Client: What surface of the target does this nanobody cover?

Consultant: The target is a plasmid stabilization protein from Haliea. The nanobody covers a hydrophobic loop and the arginine-bearing helix before it, and also reaches neighboring loops, a strand and the N-terminus.

Client: Here is the target sequence: MLFGRQKPNQGCLPIEAAENPPFPSLTSLRHPEVEIKLLKLAQLEFEEAVTYYESEQIGLGGRFRSEVLRSISRIQQFPIAYQQFSPGTRRCLIAKFPYGIIYHYSPEQDEIVIVAIAHLHRRPDYWVSRES

And the starting nanobody: DVQLVESGGGSVQAGGSLRLSCAASGRTSSIYSMAWFRQAPGKEREFVVAIRGGDGSTSYADSVKGRFTISVDNAKDTVYLQMNSLKPEDTAVYYCAAPARSYSTGGRVVYWGLGTQVTVSS

Predicted structure:
């Protein structure tokens, strides 16, 4: 069965309630969400990029914000599916913008630290070269 | 261990449709999500779509939203990707990915298929 349901491994030992306690054993426990932290520098980079794009075109900063937030949600679901960028980090490219999210995943703490939201150095310094 | 086998790739003209399959076998109960990624030559691998186990929620990349649909047949341990209104930009190797829990360590692992080629000609 795909996405198998974890059966409670409940022995004969009684627990606080009978066989139907009001415990939070919902689907969120079968695929717990990874904790996400942004370093101060990464948050500043994000805010500066949003401000920059909005000053270039009304609404463009909002589109950049939306793409970054969607990418972060995907990293949270797939913390080890993106390609490694440097020792200890991975990179998720942001659609339609010359930016990448650089993050570290700690399996021990099951958490993600976003260390940078960085402009790709292979492109010019401004977004015009990313037109498609 | 989990093995993933993609199928259904091929060549199609722009505007056409293809359906990809990803059959999972082995310890499939450890899988908690299924996703499709794609990689065109010379580009980094990019996210296409995912479906979460449990609630069945889906997430699509903007470039495919409205054109691609993910579905699951739990009885067959198979995930499908229906691709409609295909564009030359969709040309890539498509990979099935399955995040799972490792029985030996309890940690997260990701299983990958070998990929299936999709070519969209104008």
């Amino acid at each position: 069965m795909l996405f198998g349901r974890q059966k409670p491994n409940q022995g004969c030992l009684p627990i606080e309630a009978a066989e139907n306690p009001p415990f939070p054993s919902l689907t969120s426990l079968r695929h717990p969400e990874v904790e996400i932290k942004l370093l101060k520098l990464a948050q500043l980079e994000f805010e500066e990029a949003v401000t920059y794009y909005e000053s270039e075109q009304i609404g463009l900063g909002g589109r950049f914000r939306s793409e970054v937030l969607r990418s972060i949600s995907r990293i949270q679901q797939f913390p080890i599916a993106y390609q490694q960028f440097s020792p200890g980090t991975r990179r998720c490219l942001i659609a339609k913008f010359p930016y990448g999210i650089i993050y570290h995943y700690s399996p021990e703490q099951d958490e993600i630290v976003i260390v940078a939201i960085a402009h790709l150095h292979r492109r010019p310094d401004y977004w015009v070269s990313r037109e498609s | 261990d989990v093995q993933l086998v993609e199928s259904g790739g091929g060549s199609v003209q722009a505007g056409g449709s293809l359906r990809l399959s990803c059959a999972a076998s082995g310890r499939t109960s450890s899988i908690y999500s299924m996703a499709w990624f794609r990689q065109a030559p010379g580009k980094e691998r990019e996210f296409v779509v995912a479906i979460r186990g449990g609630d069945g929620s889906t997430s699509y990349a903007d470039s495919v939203k409205g054109r691609f649909t993910i579905s699951v047949d739990n009885a067959k341990d198979t995930v499908y990707l229906q691709m409609n209104s295909l564009k030359p930009e969709d040309t890539a190797v498509y990979y099935c990915a399955a995040p799972a829990r490792s029985y030996s360590t309890g940690g997260r692992v990701v299983y990958w298929g070998l990929g299936t080629q999709v070519t969209v000609s104008s």

Consultant: Numbering runs sequentially along each chain, with no antibody scheme. Every structure here, and every gain, loss or lack of change, is a computational estimate rather than a measurement. Each step makes a substitution in the template, meaning the best design so far, and is compared with it.

Client: What does R108Y do, in the binder's CDR3?

Consultant: Computed binding goes down. Binder Arg108 forms a salt bridge with target Asp110, hydrogen-bonds to the backbone of target Pro32 and rests against target Val34. Tyrosine has no charge for that bridge, which may explain the loss, though the variant's placement is too uncertain to assign new contacts.

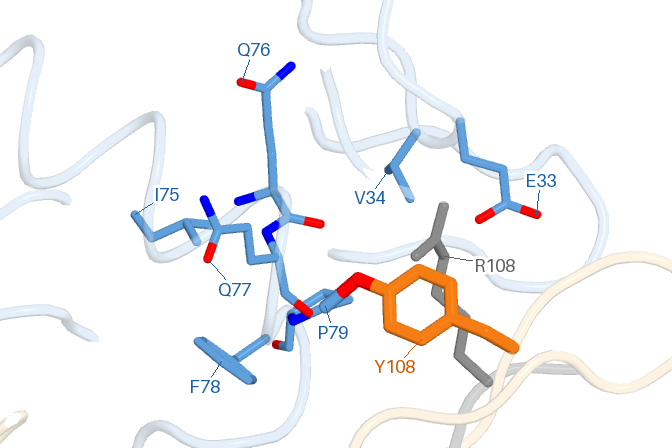
R108Y is shown with target Glu33, Val34, Phe78 and Pro79, the old side chain in gray, the new one in orange and target residues in blue. Only one of the repeated predictions is pictured each time, with dashes for its possible hydrogen bonds; some don't hold up in repeat predictions, and the text doesn't count them.

Client: And R108G, at the same position?

Consultant: It is predicted to be harmful. Glycine removes the whole side chain that reaches target Pro32, Val34 and Asp110, and it may loosen CDR3 too. No reliable binding arrangement emerges, and the template keeps its arginine.

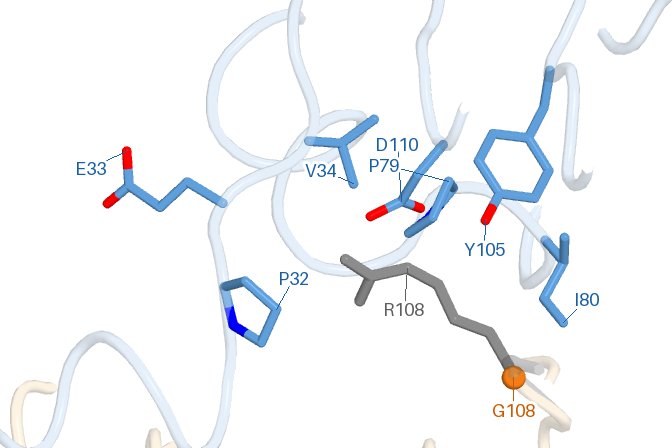
R108G is laid onto the template's pose, beside target Pro32, Val34 and Asp110.

Client: What about V110W, also in CDR3?

Consultant: That substitution is computed to be unfavorable. Binder Val110 lies against Ile80 in the target's hydrophobic loop. The much larger indole may not fit there, but without a dependable model of the complex, crowding is only an inference.

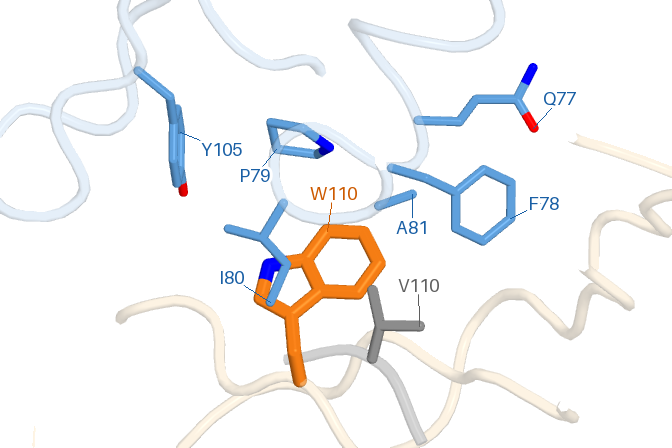
V110W is shown with target Pro79, Ile80, Ala81 and Tyr105.

Client: How does S33H fare in CDR1?

Consultant: Computed binding drops. Binder Ser33 only grazes target Phe3 and Phe78, so there is little direct contact to lose. A histidine ring might need more room than the site offers, although its position is unresolved and the contacts do not settle the cause.

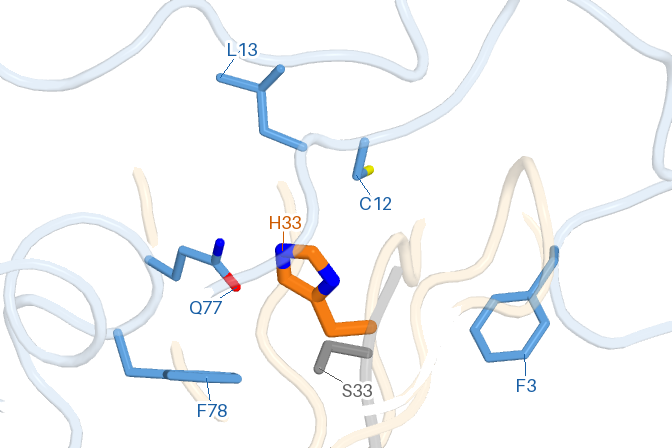
S33H is shown with target Phe3, Gln77 and Phe78.

Client: What happens with A35M, at the end of CDR1?

Consultant: This step is predicted to be harmful. The methyl group of binder Ala35 sits against target Phe78, while the methionine variant has no trustworthy placement. A longer side chain plausibly takes up space that the target's ring needs.

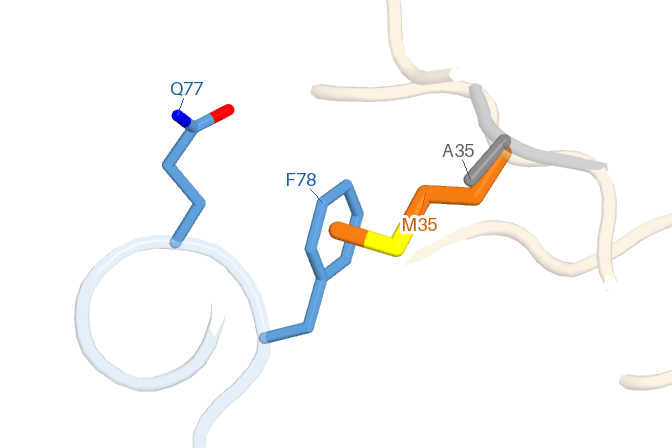
A35M is overlaid on the template's pose, next to target Gln77 and Phe78.

Client: Back in CDR3, what does R108K give?

Consultant: Computed binding goes down. Lysine keeps the positive charge, yet the variant cannot be placed with confidence. It is shorter than arginine and lacks the flat guanidinium group, so it may be unable to engage target Asp110 and the target Pro32 backbone together. Charge alone seems insufficient.

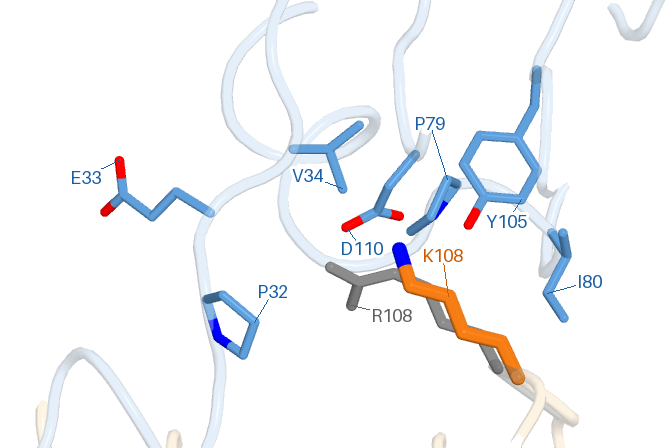
R108K is laid onto the template's pose, with target Pro32, Val34 and Asp110.

Client: And A50V, in CDR2?

Consultant: It is computed to be unfavorable. Binder Ala50 is another small residue touching target Phe78. Where valine would settle is unclear, but its branched side chain could crowd the ring. Extra hydrophobic bulk offers little where packing is already close.

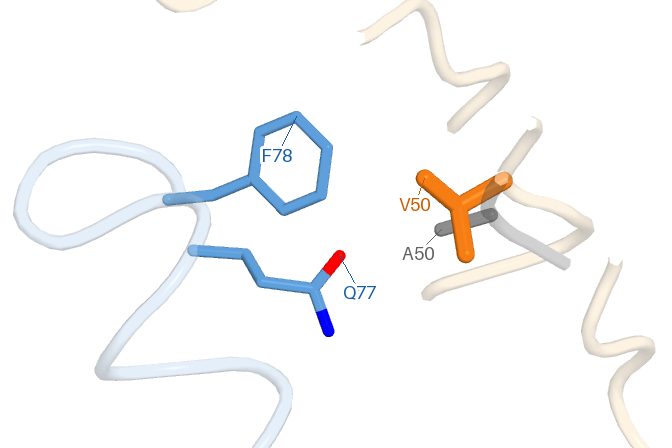
A50V is shown beside target Gln77 and Phe78.

Client: How does R108W compare with the template?

Consultant: Tryptophan is predicted to be harmful here. In principle it could cover target Val34 and donate a hydrogen bond, but it cannot replace arginine's salt bridge to target Asp110. The modelled complex is too doubtful to show any compensating contact.

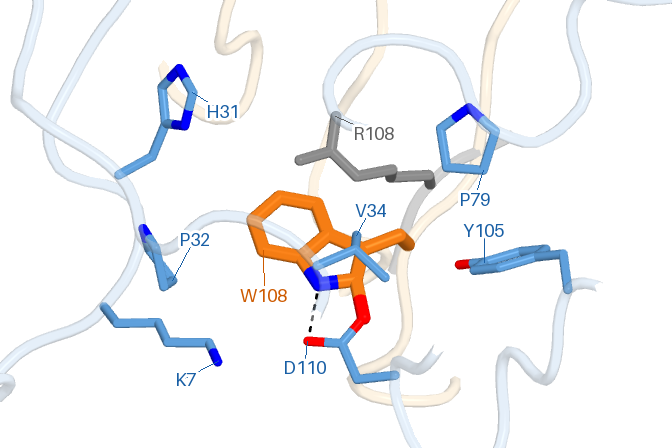
R108W is shown with target His31, Pro32, Val34 and Asp110.

Client: What is the effect of Y32L, in CDR1?

Consultant: Computed binding falls. Binder Tyr32 leans on target His31, and a flat aromatic ring may suit that neighbor better than branched leucine does. The variant yields no dependable contacts to check this against, and the tyrosine stays.

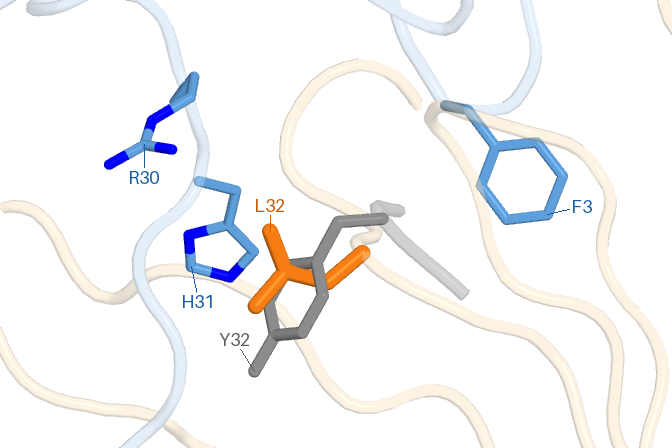
Y32L is shown with target Phe3, Arg30 and His31.

Client: What about V109D, in CDR3?

Consultant: That is computed to be unfavorable. Binder Val109 only brushes target Ile80, and the aspartate variant has no well-defined placement. A charge near a hydrophobic surface may be costly to strip of water, or it may disturb CDR3. The template is still the starting nanobody.

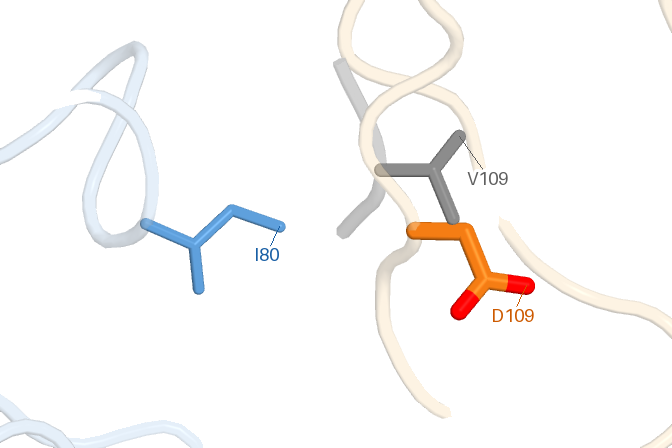
V109D is shown near target Ile80.

Client: And A97L, at the base of CDR3?

Consultant: Computed binding goes up. Binder Ala97 makes no consistent contact with the target, whereas Leu97 reaches target Ala81. The longer hydrophobic side chain probably fills a gap beside the loop. A97L is carried into the template.

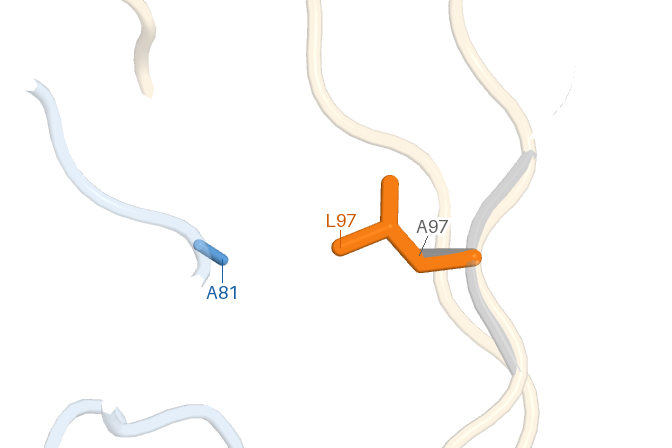
A97L is shown with target Ala81, the old binder laid onto the new pose.

Client: On that template, what does R108F do?

Consultant: It is predicted to be very harmful. Phenylalanine can reproduce neither the salt bridge to target Asp110 nor the hydrogen bond to target Pro32, and no convincing complex emerges. Together with the other replacements, this suggests that the site depends on arginine's combination of reach, charge and hydrogen bonding.

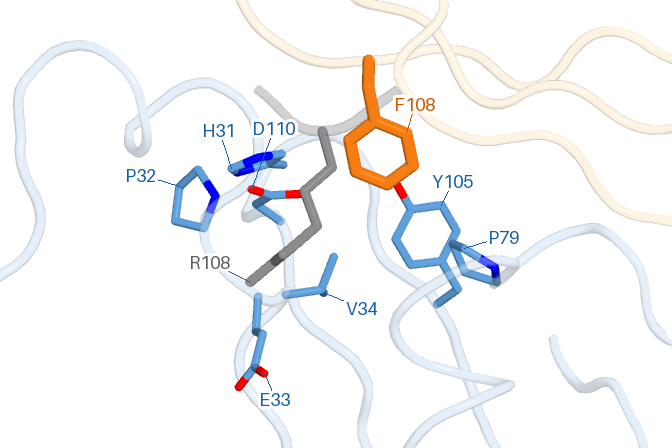
R108F is shown with target Pro32, Val34, Tyr105 and Asp110.

Client: What comes of L97V?

Consultant: Computed binding goes down. Binder Leu97 packs against target Ala81, but Val97 loses that contact and merely skims target Phe78. The nanobody also shifts, and its Asn74 picks up a contact with target Met1, without making up the loss. Valine appears too short to span the gap.

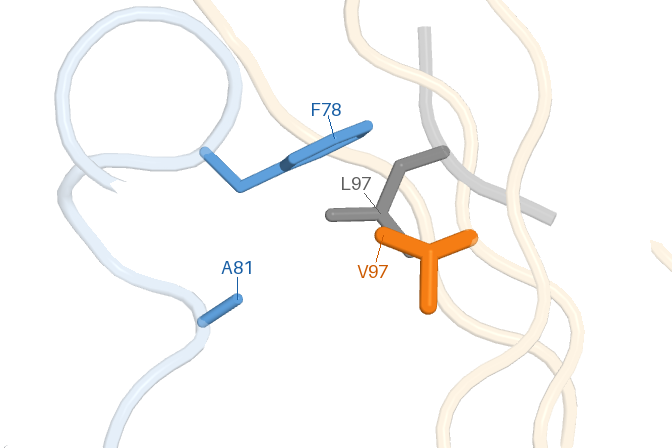
L97V is shown with target Phe78 and Ala81.

Client: And L97F?

Consultant: This one is computed to be strongly unfavorable. Leucine's contact with target Ala81 gives way to a complex that cannot be modelled reliably. If alanine and valine are too short, phenylalanine is probably too broad or rigid. The template keeps Leu97.

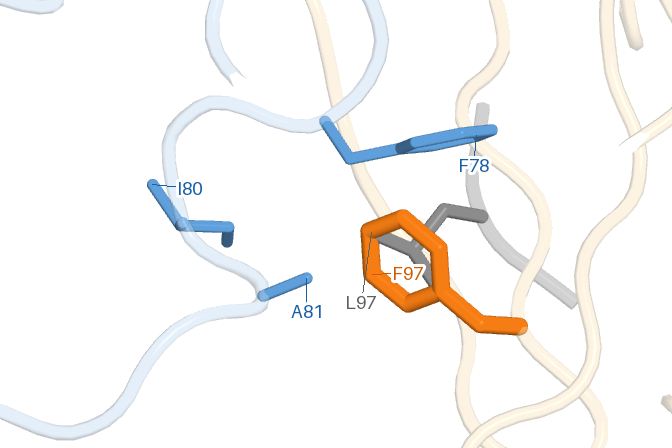
L97F is shown with target Phe78, Ile80 and Ala81.

Client: What does S59D do, in CDR2?

Consultant: Computed binding goes up by a large margin. Binder Ser59 hardly touches target Arg74, while Asp59 forms salt bridges with target Arg70 and Arg74. Binder Tyr60 also gains a backbone hydrogen bond to target Arg70. These arginines lie about one helical turn apart, presenting a positive patch that likely explains the preference for a carboxylate. S59D joins A97L in the template.

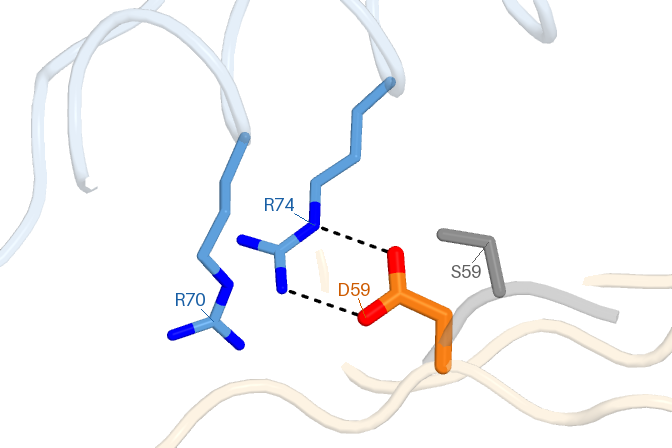
S59D is shown with target Arg70 and Arg74.

Client: How about P99Y, in CDR3?

Consultant: It is predicted to be harmful. Binder Pro99 rests on target Phe78, and Tyr99 touches both that ring and target Gln77. The nanobody shifts, bringing its Tyr32 against target Leu29 and its Leu97 against target Phe78. These added contacts do not explain the decline. Proline may help hold CDR3 in a suitable shape, and it stays in the template.

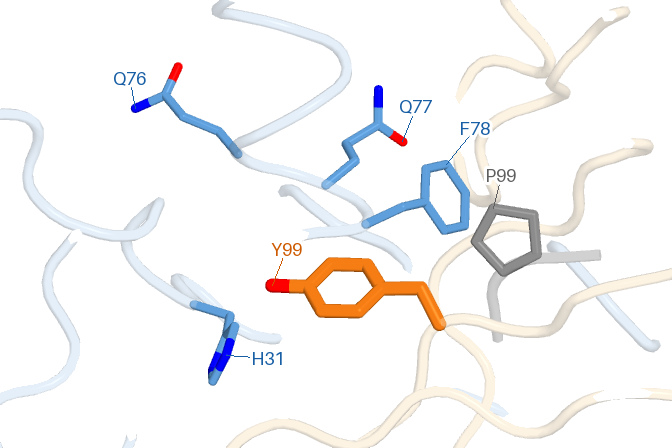
P99Y is shown with target His31, Gln77 and Phe78.

Client: And V110T, in CDR3?

Consultant: It is predicted to be helpful, and it enters the template. Binder Thr110 lies against target Ile80 just as valine does, so the contacts leave the gain unexplained. Unlike tryptophan, threonine preserves the compact branched shape, and its hydroxyl may suit a partly exposed position.

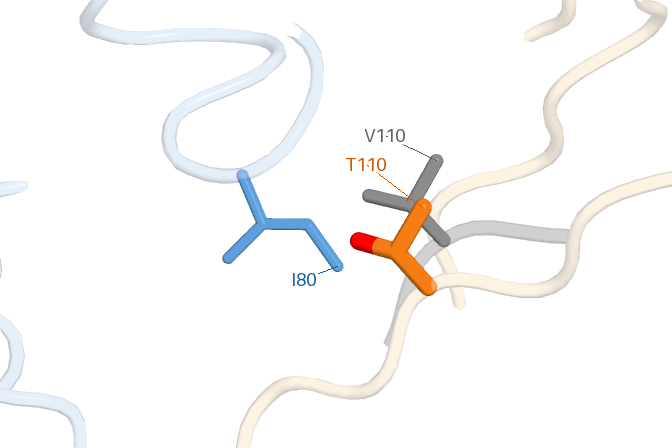
V110T is shown beside target Ile80.

Client: Which design comes out best overall?

Consultant: The nanobody with S59D+A97L+V110T. Its computed binding is far better than that of the start, and its interface is predicted with confidence.

Its sequence is: DVQLVESGGGSVQAGGSLRLSCAASGRTSSIYSMAWFRQAPGKEREFVVAIRGGDGSTDYADSVKGRFTISVDNAKDTVYLQMNSLKPEDTAVYYCLAPARSYSTGGRVTYWGLGTQVTVSS

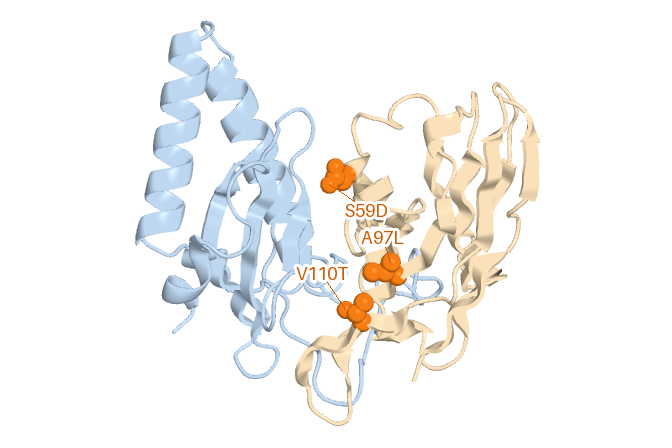
The whole final complex is shown with the target in pale blue, the binder in pale orange and the side chains of S59D+A97L+V110T as orange spheres.

Client: So what does this target want from a binder?

Consultant: The predictions favor a close fit around the target's hydrophobic loop. Target Phe78 is surrounded by binder Ala35, Phe37, Phe47, Ala50 and Pro99. Target Ala81 meets binder Phe37, Leu97 and Trp112, while target Ile80 meets binder Thr110 and Trp112. Among the side chains tried, the preferences are alanine at binder positions 35 and 50, leucine at 97, proline at 99 and compact threonine at 110.

Around that core, they favor complementary charges. In the final model, binder Asp59 pairs with target Arg74, while target Arg70 pairs with binder Asp62, which also reaches target Lys96. Binder Glu44 pairs with target Arg91, and binder Arg108 with target Asp110. The framework residues, including Glu44, Asp62 and the aromatics, are never varied, so their roles rest on modelled contacts alone.

The predictions argue against replacing binder Arg108, even with lysine, and against adding bulk at binder positions 33, 35, 50, 99 or 110. They also disfavor leucine at 32, aspartate at 109, and valine or phenylalanine at 97. A larger hydrophobic side chain looks favorable only where there is a gap that matches its shape.